Interviewer: What is the target?

Designer: MobC from Comamonas, a plasmid mobilization relaxosome protein, possibly just one domain of it. The site is largely helical, with nonpolar side chains flanked by polar and charged ones.

Interviewer: The target sequence is: MNKNKSEKRANRIEIHLSNQELEALKNAKGATGTLARYAREKLLSTKAIAQNQKSVSQYLELVNQIKKIGVNINQIAHQINAQQFTKVQVIIELKNELDRLREIADVAIHEAIKK

The starting minibinder, 65 residues long, is: DDKALKILDELIEAFARISAILKKLKGANFSKDSDIGKQIDIVLKIAEQNIKTLKEIKEKIKKNQ

Predicted complex (target, then binder):
């Protein structure tokens, strides 16, 4: 497959990496071979590709659910302020927990993509 | 691995905290048909479903270890 004359590697993708991401990829590759070859082998691994796409899809669905409850929490906050029913402290707690949920979901997506 | 399980636990805990705050808010203050009560119930349902899904993902990861 690697040296099959019926097929050339004529296509290219460009991936922008932070310095930290580049170092992590180099460390995962180890001492032998090229970074491009290592990356290609990992991307084309059938098991690894299927696992990564499923994990990312699950976390993207989670982000959608977080966006949905964010809308409802904002409406709850608006109605509580309008009616002066409960002090602002509960609204602050809800928004803080929503922010934490967003941050954790972002970490989850980034970790799933790194694999 | 252990990082993925930790992230899943943190997500479950965050949804559970939101649920607890809303249950306390609902129990103290609202008629069952109020707009605020209905909005609270929507978030509670979504949070519960997400906790269930996250626990299922967590169990799948543990089975594959």
């Amino acid at each position: 497959m690697n040296k099959n004359k019926s097929e050339k590697r004529a296509n290219r993708i460009e991936i922008h990496l932070s310095n930290q991401e580049l170092e992590a990829l180099k460390n995962a590759k180890g001492a032998t071979g090229t970074l491009a070859r290592y990356a290609r082998e990992k991307l084309l691994s059938t098991k690894a590709i299927a696992q990564n796409q499923k994990s990312v899809s699950q976390y993207l669905e989670l982000v959608n659910q977080i966006k949905k409850i964010g809308v409802n929490i904002n409406q709850i906050a608006h109605q509580i302020n309008a009616q002066q029913f409960t002090k602002v402290q509960v609204i602050i707690e809800l928004k803080n927990e929503l922010d934490r949920l967003r941050e954790i979901a972002d970490v989850a997506i980034h970790e799933a993509i790194k694999k | 691995d252990d990082k993925a399980l930790k992230i899943l636990d943190e997500l479950i805990e965050a949804f559970a905290r939101i649920s607890a705050i809303l249950k306390k808010l609902k129990g103290a203050n609202f008629s069952k048909d109020s707009d605020i009560g209905k909005q609270i119930d929507i978030v509670l349902k979504i949070a519960e479903q997400n906790i269930k899904t996250l626990k299922e993902i967590k169990e799948k990861i543990k089975k594959n270890q």

How are changes judged?

Designer: Structures and outcomes are all computed, not measured, with each effect resting on a model's assessment of the interface. Every step is compared with the parent, the best design so far.

Interviewer: What does E10L/I40E do to the binder?

Designer: It ranks far worse, with no reliable pose. In the parent, Glu10 lies against target Ile104, and Ile40 against target Ile76. Burying a charge beside Ile76 may be costly, though either replacement could be responsible.

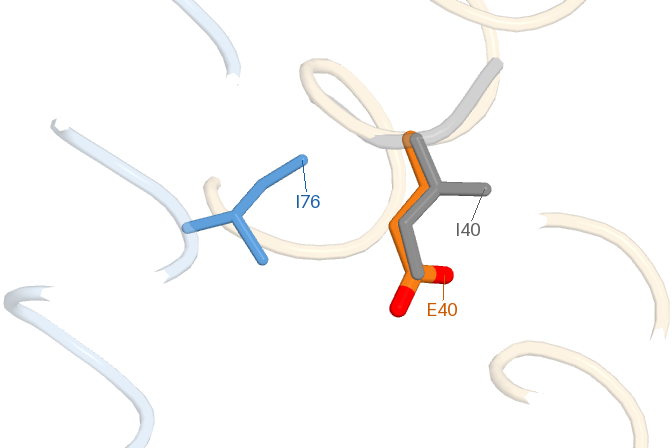
I40E near target Ile76, overlaid on the parent's pose, with the old side chain gray, the new one orange and target residues blue. Each close-up shows one of several predicted models, with close polar atoms joined by dashes; the discussion ignores those that don't recur across predictions.

Interviewer: And F15M/I42R?

Designer: That is predicted to weaken binding greatly, leaving the pose uncertain. Binder Phe15 rests on target Leu62 and Leu101, where flexible methionine may fit less snugly. Arginine also adds charge where Ile42 grazes target Asn72.

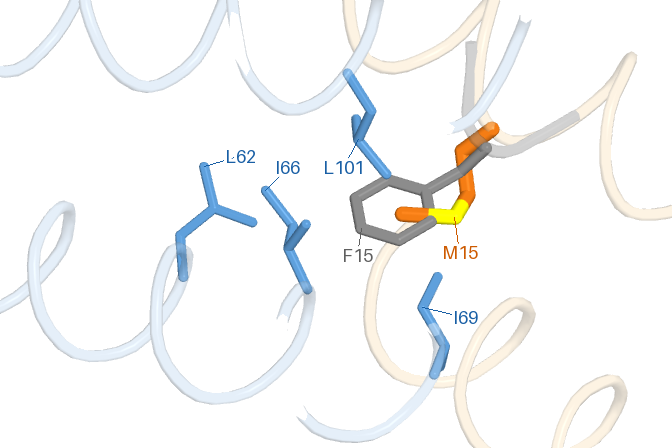
F15M on the parent's pose, with target Leu62, Ile66, Ile69 and Leu101.

Interviewer: How about A14M/I57L?

Designer: It ranks far worse, and the model cannot place it confidently. Binder Ala14 touches target Leu101, and Ile57 touches target Gln58. Methionine may be too large for alanine's space.

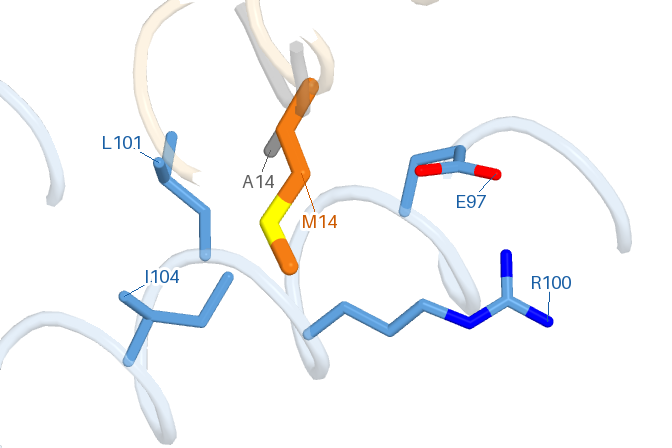
A14M on the parent's pose, with target Glu97, Arg100, Leu101 and Ile104.

Interviewer: What happens with L22A/L25I?

Designer: Affinity is expected to fall. Binder Ala22 loses leucine's contact with target Leu94, while Ile25 keeps target Val90 but loses Ile80. Contacts gained by binder Phe15, Ile18 and Ile42 apparently don't compensate for the thinner nonpolar packing.

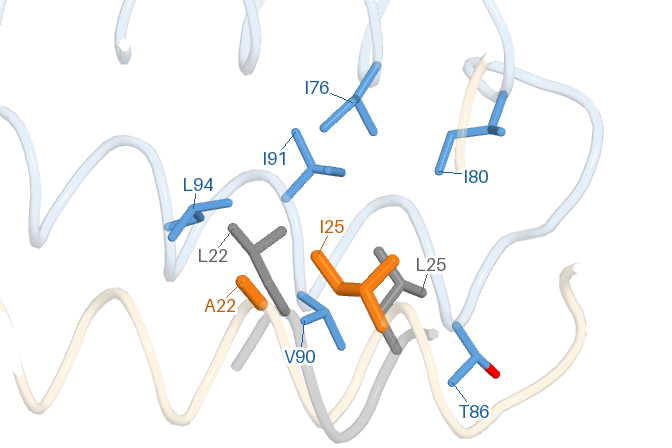
L22A/L25I with target Ile76, Ile80, Thr86, Val90, Ile91 and Leu94.

Interviewer: And K3E/I36Y?

Designer: It ranks far worse, without a dependable pose. Binder Lys3 forms a salt bridge with target Glu111, which glutamate would probably repel. Ile36 lies against target Gln79, with a backbone hydrogen bond, and tyrosine might crowd that spot.

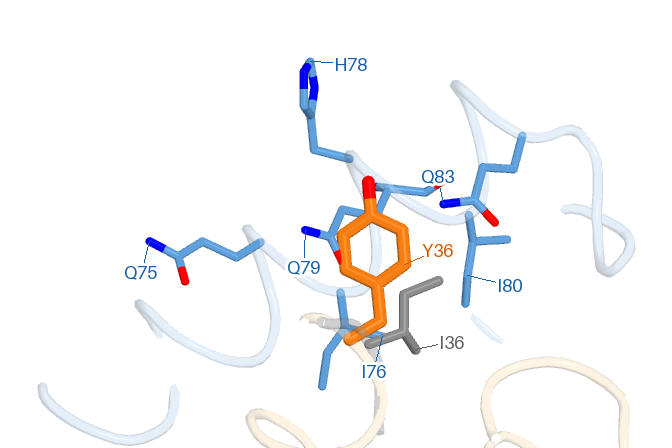
I36Y on the parent's pose, with target Gln75, Ile76, His78, Gln79, Ile80 and Gln83.

Interviewer: What about L11Y/I57L?

Designer: It is predicted to weaken binding. Binder Tyr11 keeps leucine's contacts with target Leu62 and Ile104, adds Leu101 and Ala105, and hydrogen-bonds to Ala105's backbone. Leu57 still meets target Gln58. Despite some gains elsewhere, binder Lys3 and Ile7 lose packing against target Glu111, and Phe15 against target Leu62, so the ring may displace its neighbors.

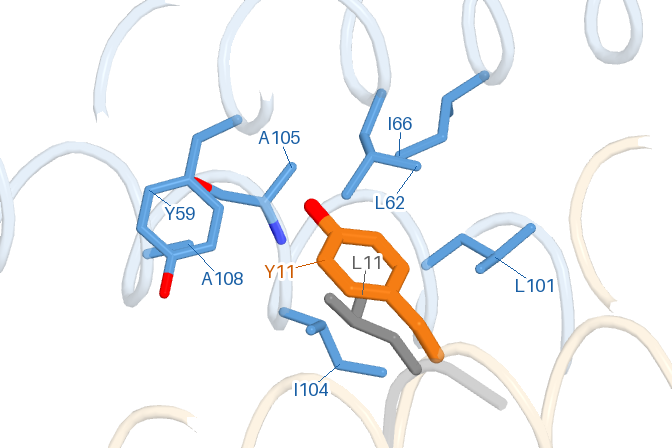
L11Y with target Tyr59, Leu62, Ile66, Leu101, Ile104, Ala105 and Ala108.

Interviewer: How does F15S/A16Q fare?

Designer: Far worse in the ranking, with no trustworthy pose. Binder Ala16 has no consistent target contact, so the likelier cause is small, polar serine leaving a gap where Phe15 meets the target's leucines.

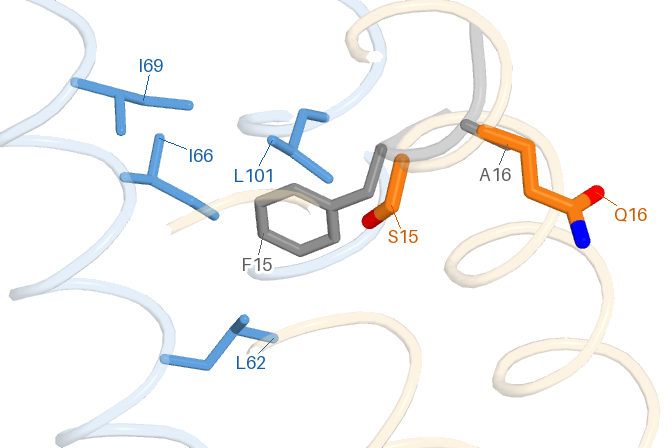
F15S/A16Q on the parent's pose, with target Leu62, Ile66, Ile69 and Leu101.

Interviewer: And F15Q/L25I?

Designer: It is expected to reduce affinity sharply, and the pose is unresolved. L25I retains a pose when paired with L22A, so suspicion falls on glutamine, whose amide suits target Leu62 and Leu101 poorly.

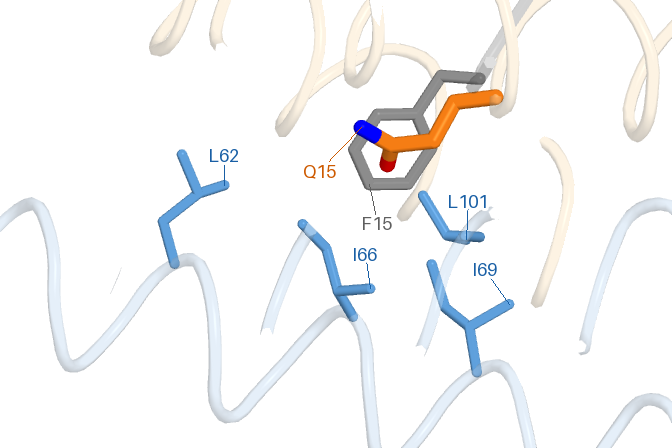
F15Q with target Leu62, Ile66, Ile69 and Leu101.

Interviewer: What does Q39Y/I57M do?

Designer: It ranks better and becomes the parent. Binder Tyr39 gives up glutamine's hydrogen bonds to target Asn72 and Gln75, but lies against both and against Ile76. Met57 reaches target Tyr59 as well as Gln58, and binder Phe15 gains target Ile69. Broader packing may explain the gain, but neither replacement can be credited alone.

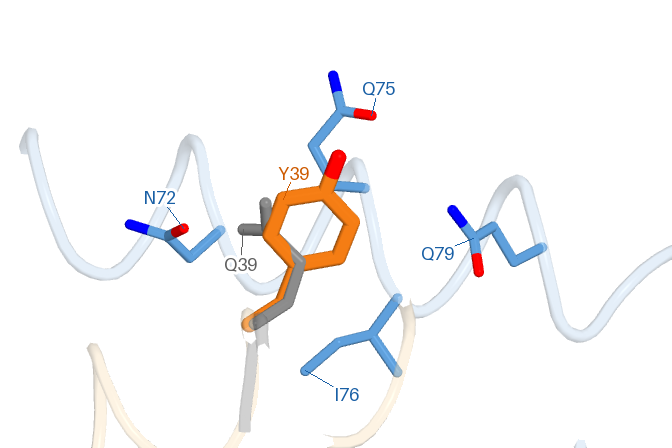
Q39Y with target Asn72, Gln75, Ile76 and Gln79.

Interviewer: How about K3H/F15W?

Designer: Binding is predicted to weaken greatly, with no settled pose. Mostly neutral histidine probably forfeits the salt bridge to target Glu111, and tryptophan may overfill the space among target Leu62, Ile69 and Leu101. Phenylalanine's particular size and shape seem to matter.

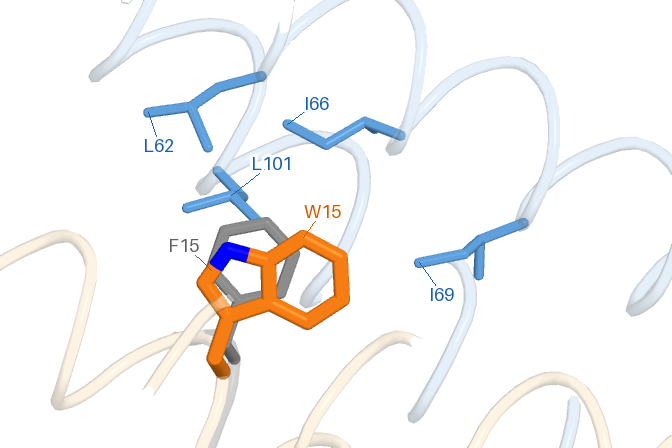
F15W with target Leu62, Ile66, Ile69 and Leu101.

Interviewer: And A4E/A14S?

Designer: This is expected to enhance affinity, and it is carried forward. Binder Ala4 has no stable contact, whereas Glu4 hydrogen-bonds to target Tyr59 and forms a salt bridge with Lys115. Ser14 keeps alanine's contact with target Leu101 and adds a hydrogen bond to Glu97, plausibly fitting where methionine would not.

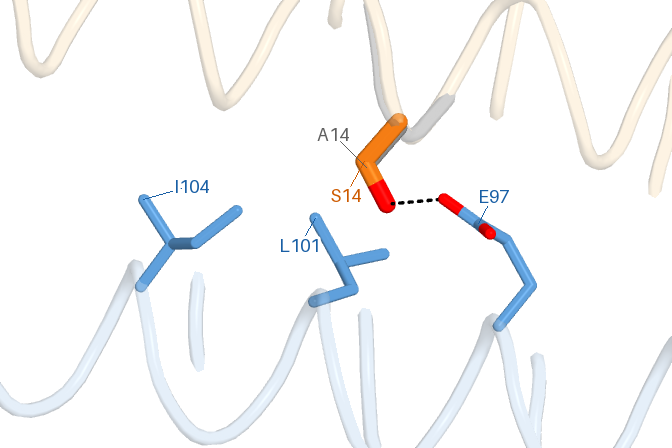
A14S with target Glu97, Leu101 and Ile104.

Interviewer: What happens with L11K/M57V?

Designer: It ranks far worse and has no convincing pose. Lysine brings charge to binder Leu11's nonpolar surroundings, target Leu62, Ile104 and Ala105. Valine may also lack methionine's reach toward target Gln58 and Tyr59.

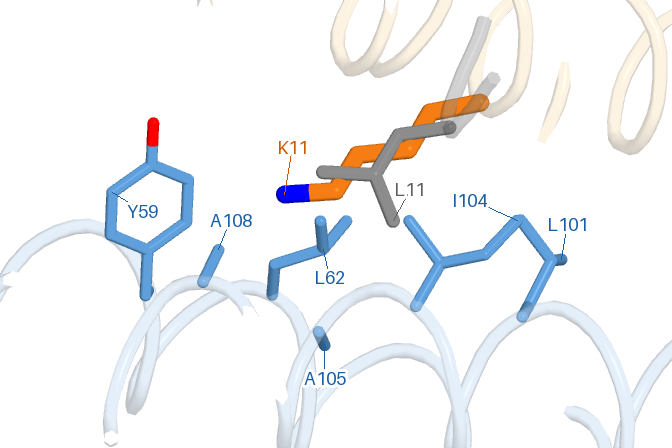
L11K with target Tyr59, Leu62, Leu101, Ile104, Ala105 and Ala108.

Interviewer: And D35N/I46A?

Designer: It ranks about level, so the parent stays. Binder Asn35 makes a backbone hydrogen bond with target Gln79, which aspartate only brushes, and Ala46 still touches target Ile69. Some packing against target Asn72 and Leu62 disappears, so gains and losses may cancel.

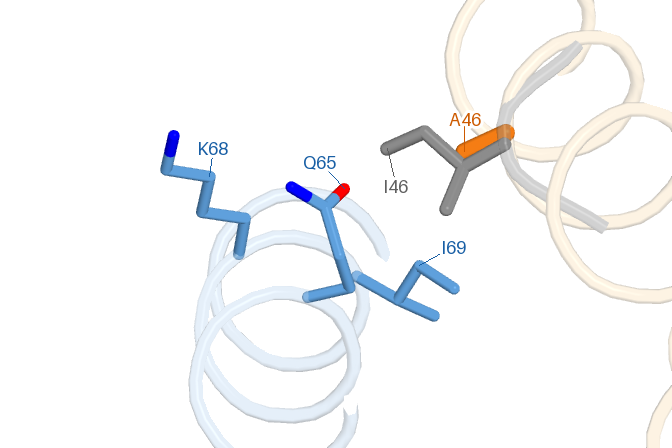
I46A with target Gln65, Lys68 and Ile69.

Interviewer: What about E4I/Y39T?

Designer: That is predicted to weaken binding. Binder Ile4 loses glutamate's hydrogen bond to target Tyr59 and salt bridge to Lys115. Thr39 touches the same target residues as tyrosine, though with a smaller side chain, and binder Ile42 and Asn50 lose packing. The missing polar bonds are a plausible cause.

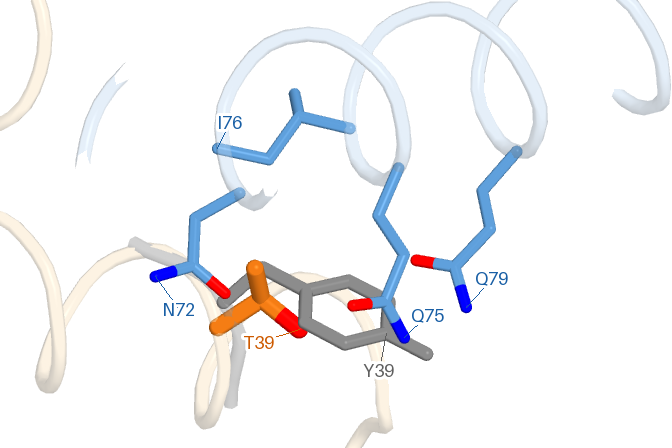
Y39T with target Asn72, Gln75, Ile76 and Gln79.

Interviewer: How does A28L/V43T fare?

Designer: It ranks better, making it the new parent. In the binder's loop, Leu28 rests on target Thr86 and Lys87, where alanine only skims Lys87. Thr43 keeps valine's contact with target Ile69 and turns packing against Asn72 into a hydrogen bond, so its hydroxyl seems suited to this mixed patch. Binder Ile18 also gains target Leu94, Leu98 and Leu101.

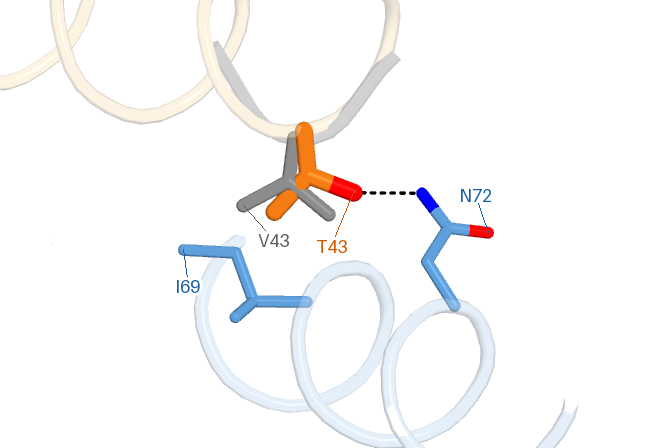
V43T with target Ile69 and Asn72.

Interviewer: And K3R/K45D?

Designer: Affinity is expected to stay about the same, and neither replacement is kept. Binder Arg3 preserves lysine's salt bridge with target Glu111, while position 45 has no regular target contact before or after.

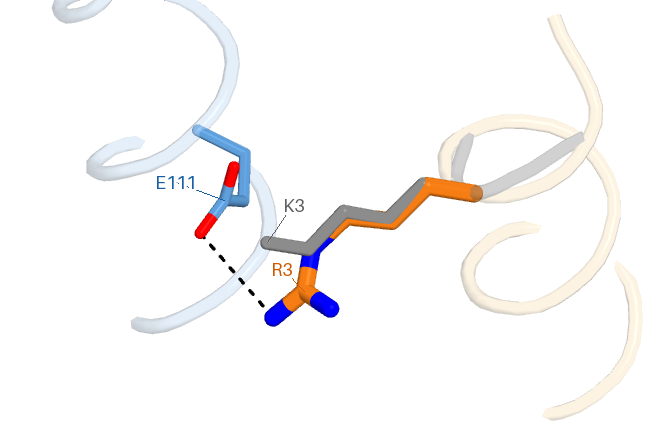
K3R with target Glu111.

Interviewer: Which design comes out best?

Designer: The one carrying A4E/A14S/A28L/Q39Y/V43T/I57M, which ranks far better than the start and has a confidently predicted interface.

Its sequence is: DDKELKILDELIESFARISAILKKLKGLNFSKDSDIGKYIDITLKIAEQNIKTLKEMKEKIKKNQ

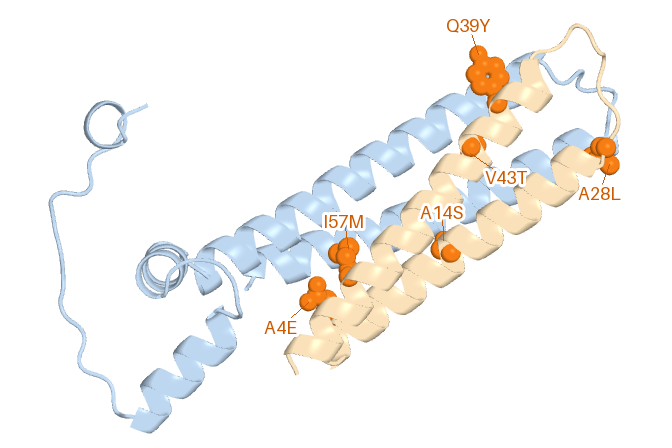
The final complex, with the target pale blue, the binder pale orange and side chains that differ from the start as orange spheres.

Interviewer: So what does this target want from a binder?

Designer: The predictions favor a closely fitted nonpolar core: binder Leu11, Phe15, Ile18, Leu22 and Leu25 along the target surface formed by Leu62, Ile69, Val90, Leu94, Leu101 and Ile104. They favor broad or long side chains at binder positions 28, 39 and 57, and small hydroxyl-bearing ones at 14 and 43, facing target Glu97 and Asn72. At the edge, they favor lysine or arginine at binder position 3 for target Glu111, and glutamate at 4 for target Tyr59 and Lys115.

They argue against replacing Phe15, adding bulk at 11, 14 or 36, shrinking Leu22, or placing charge at 11 or 40. Because the replacements come in pairs, each of these preferences remains an inference.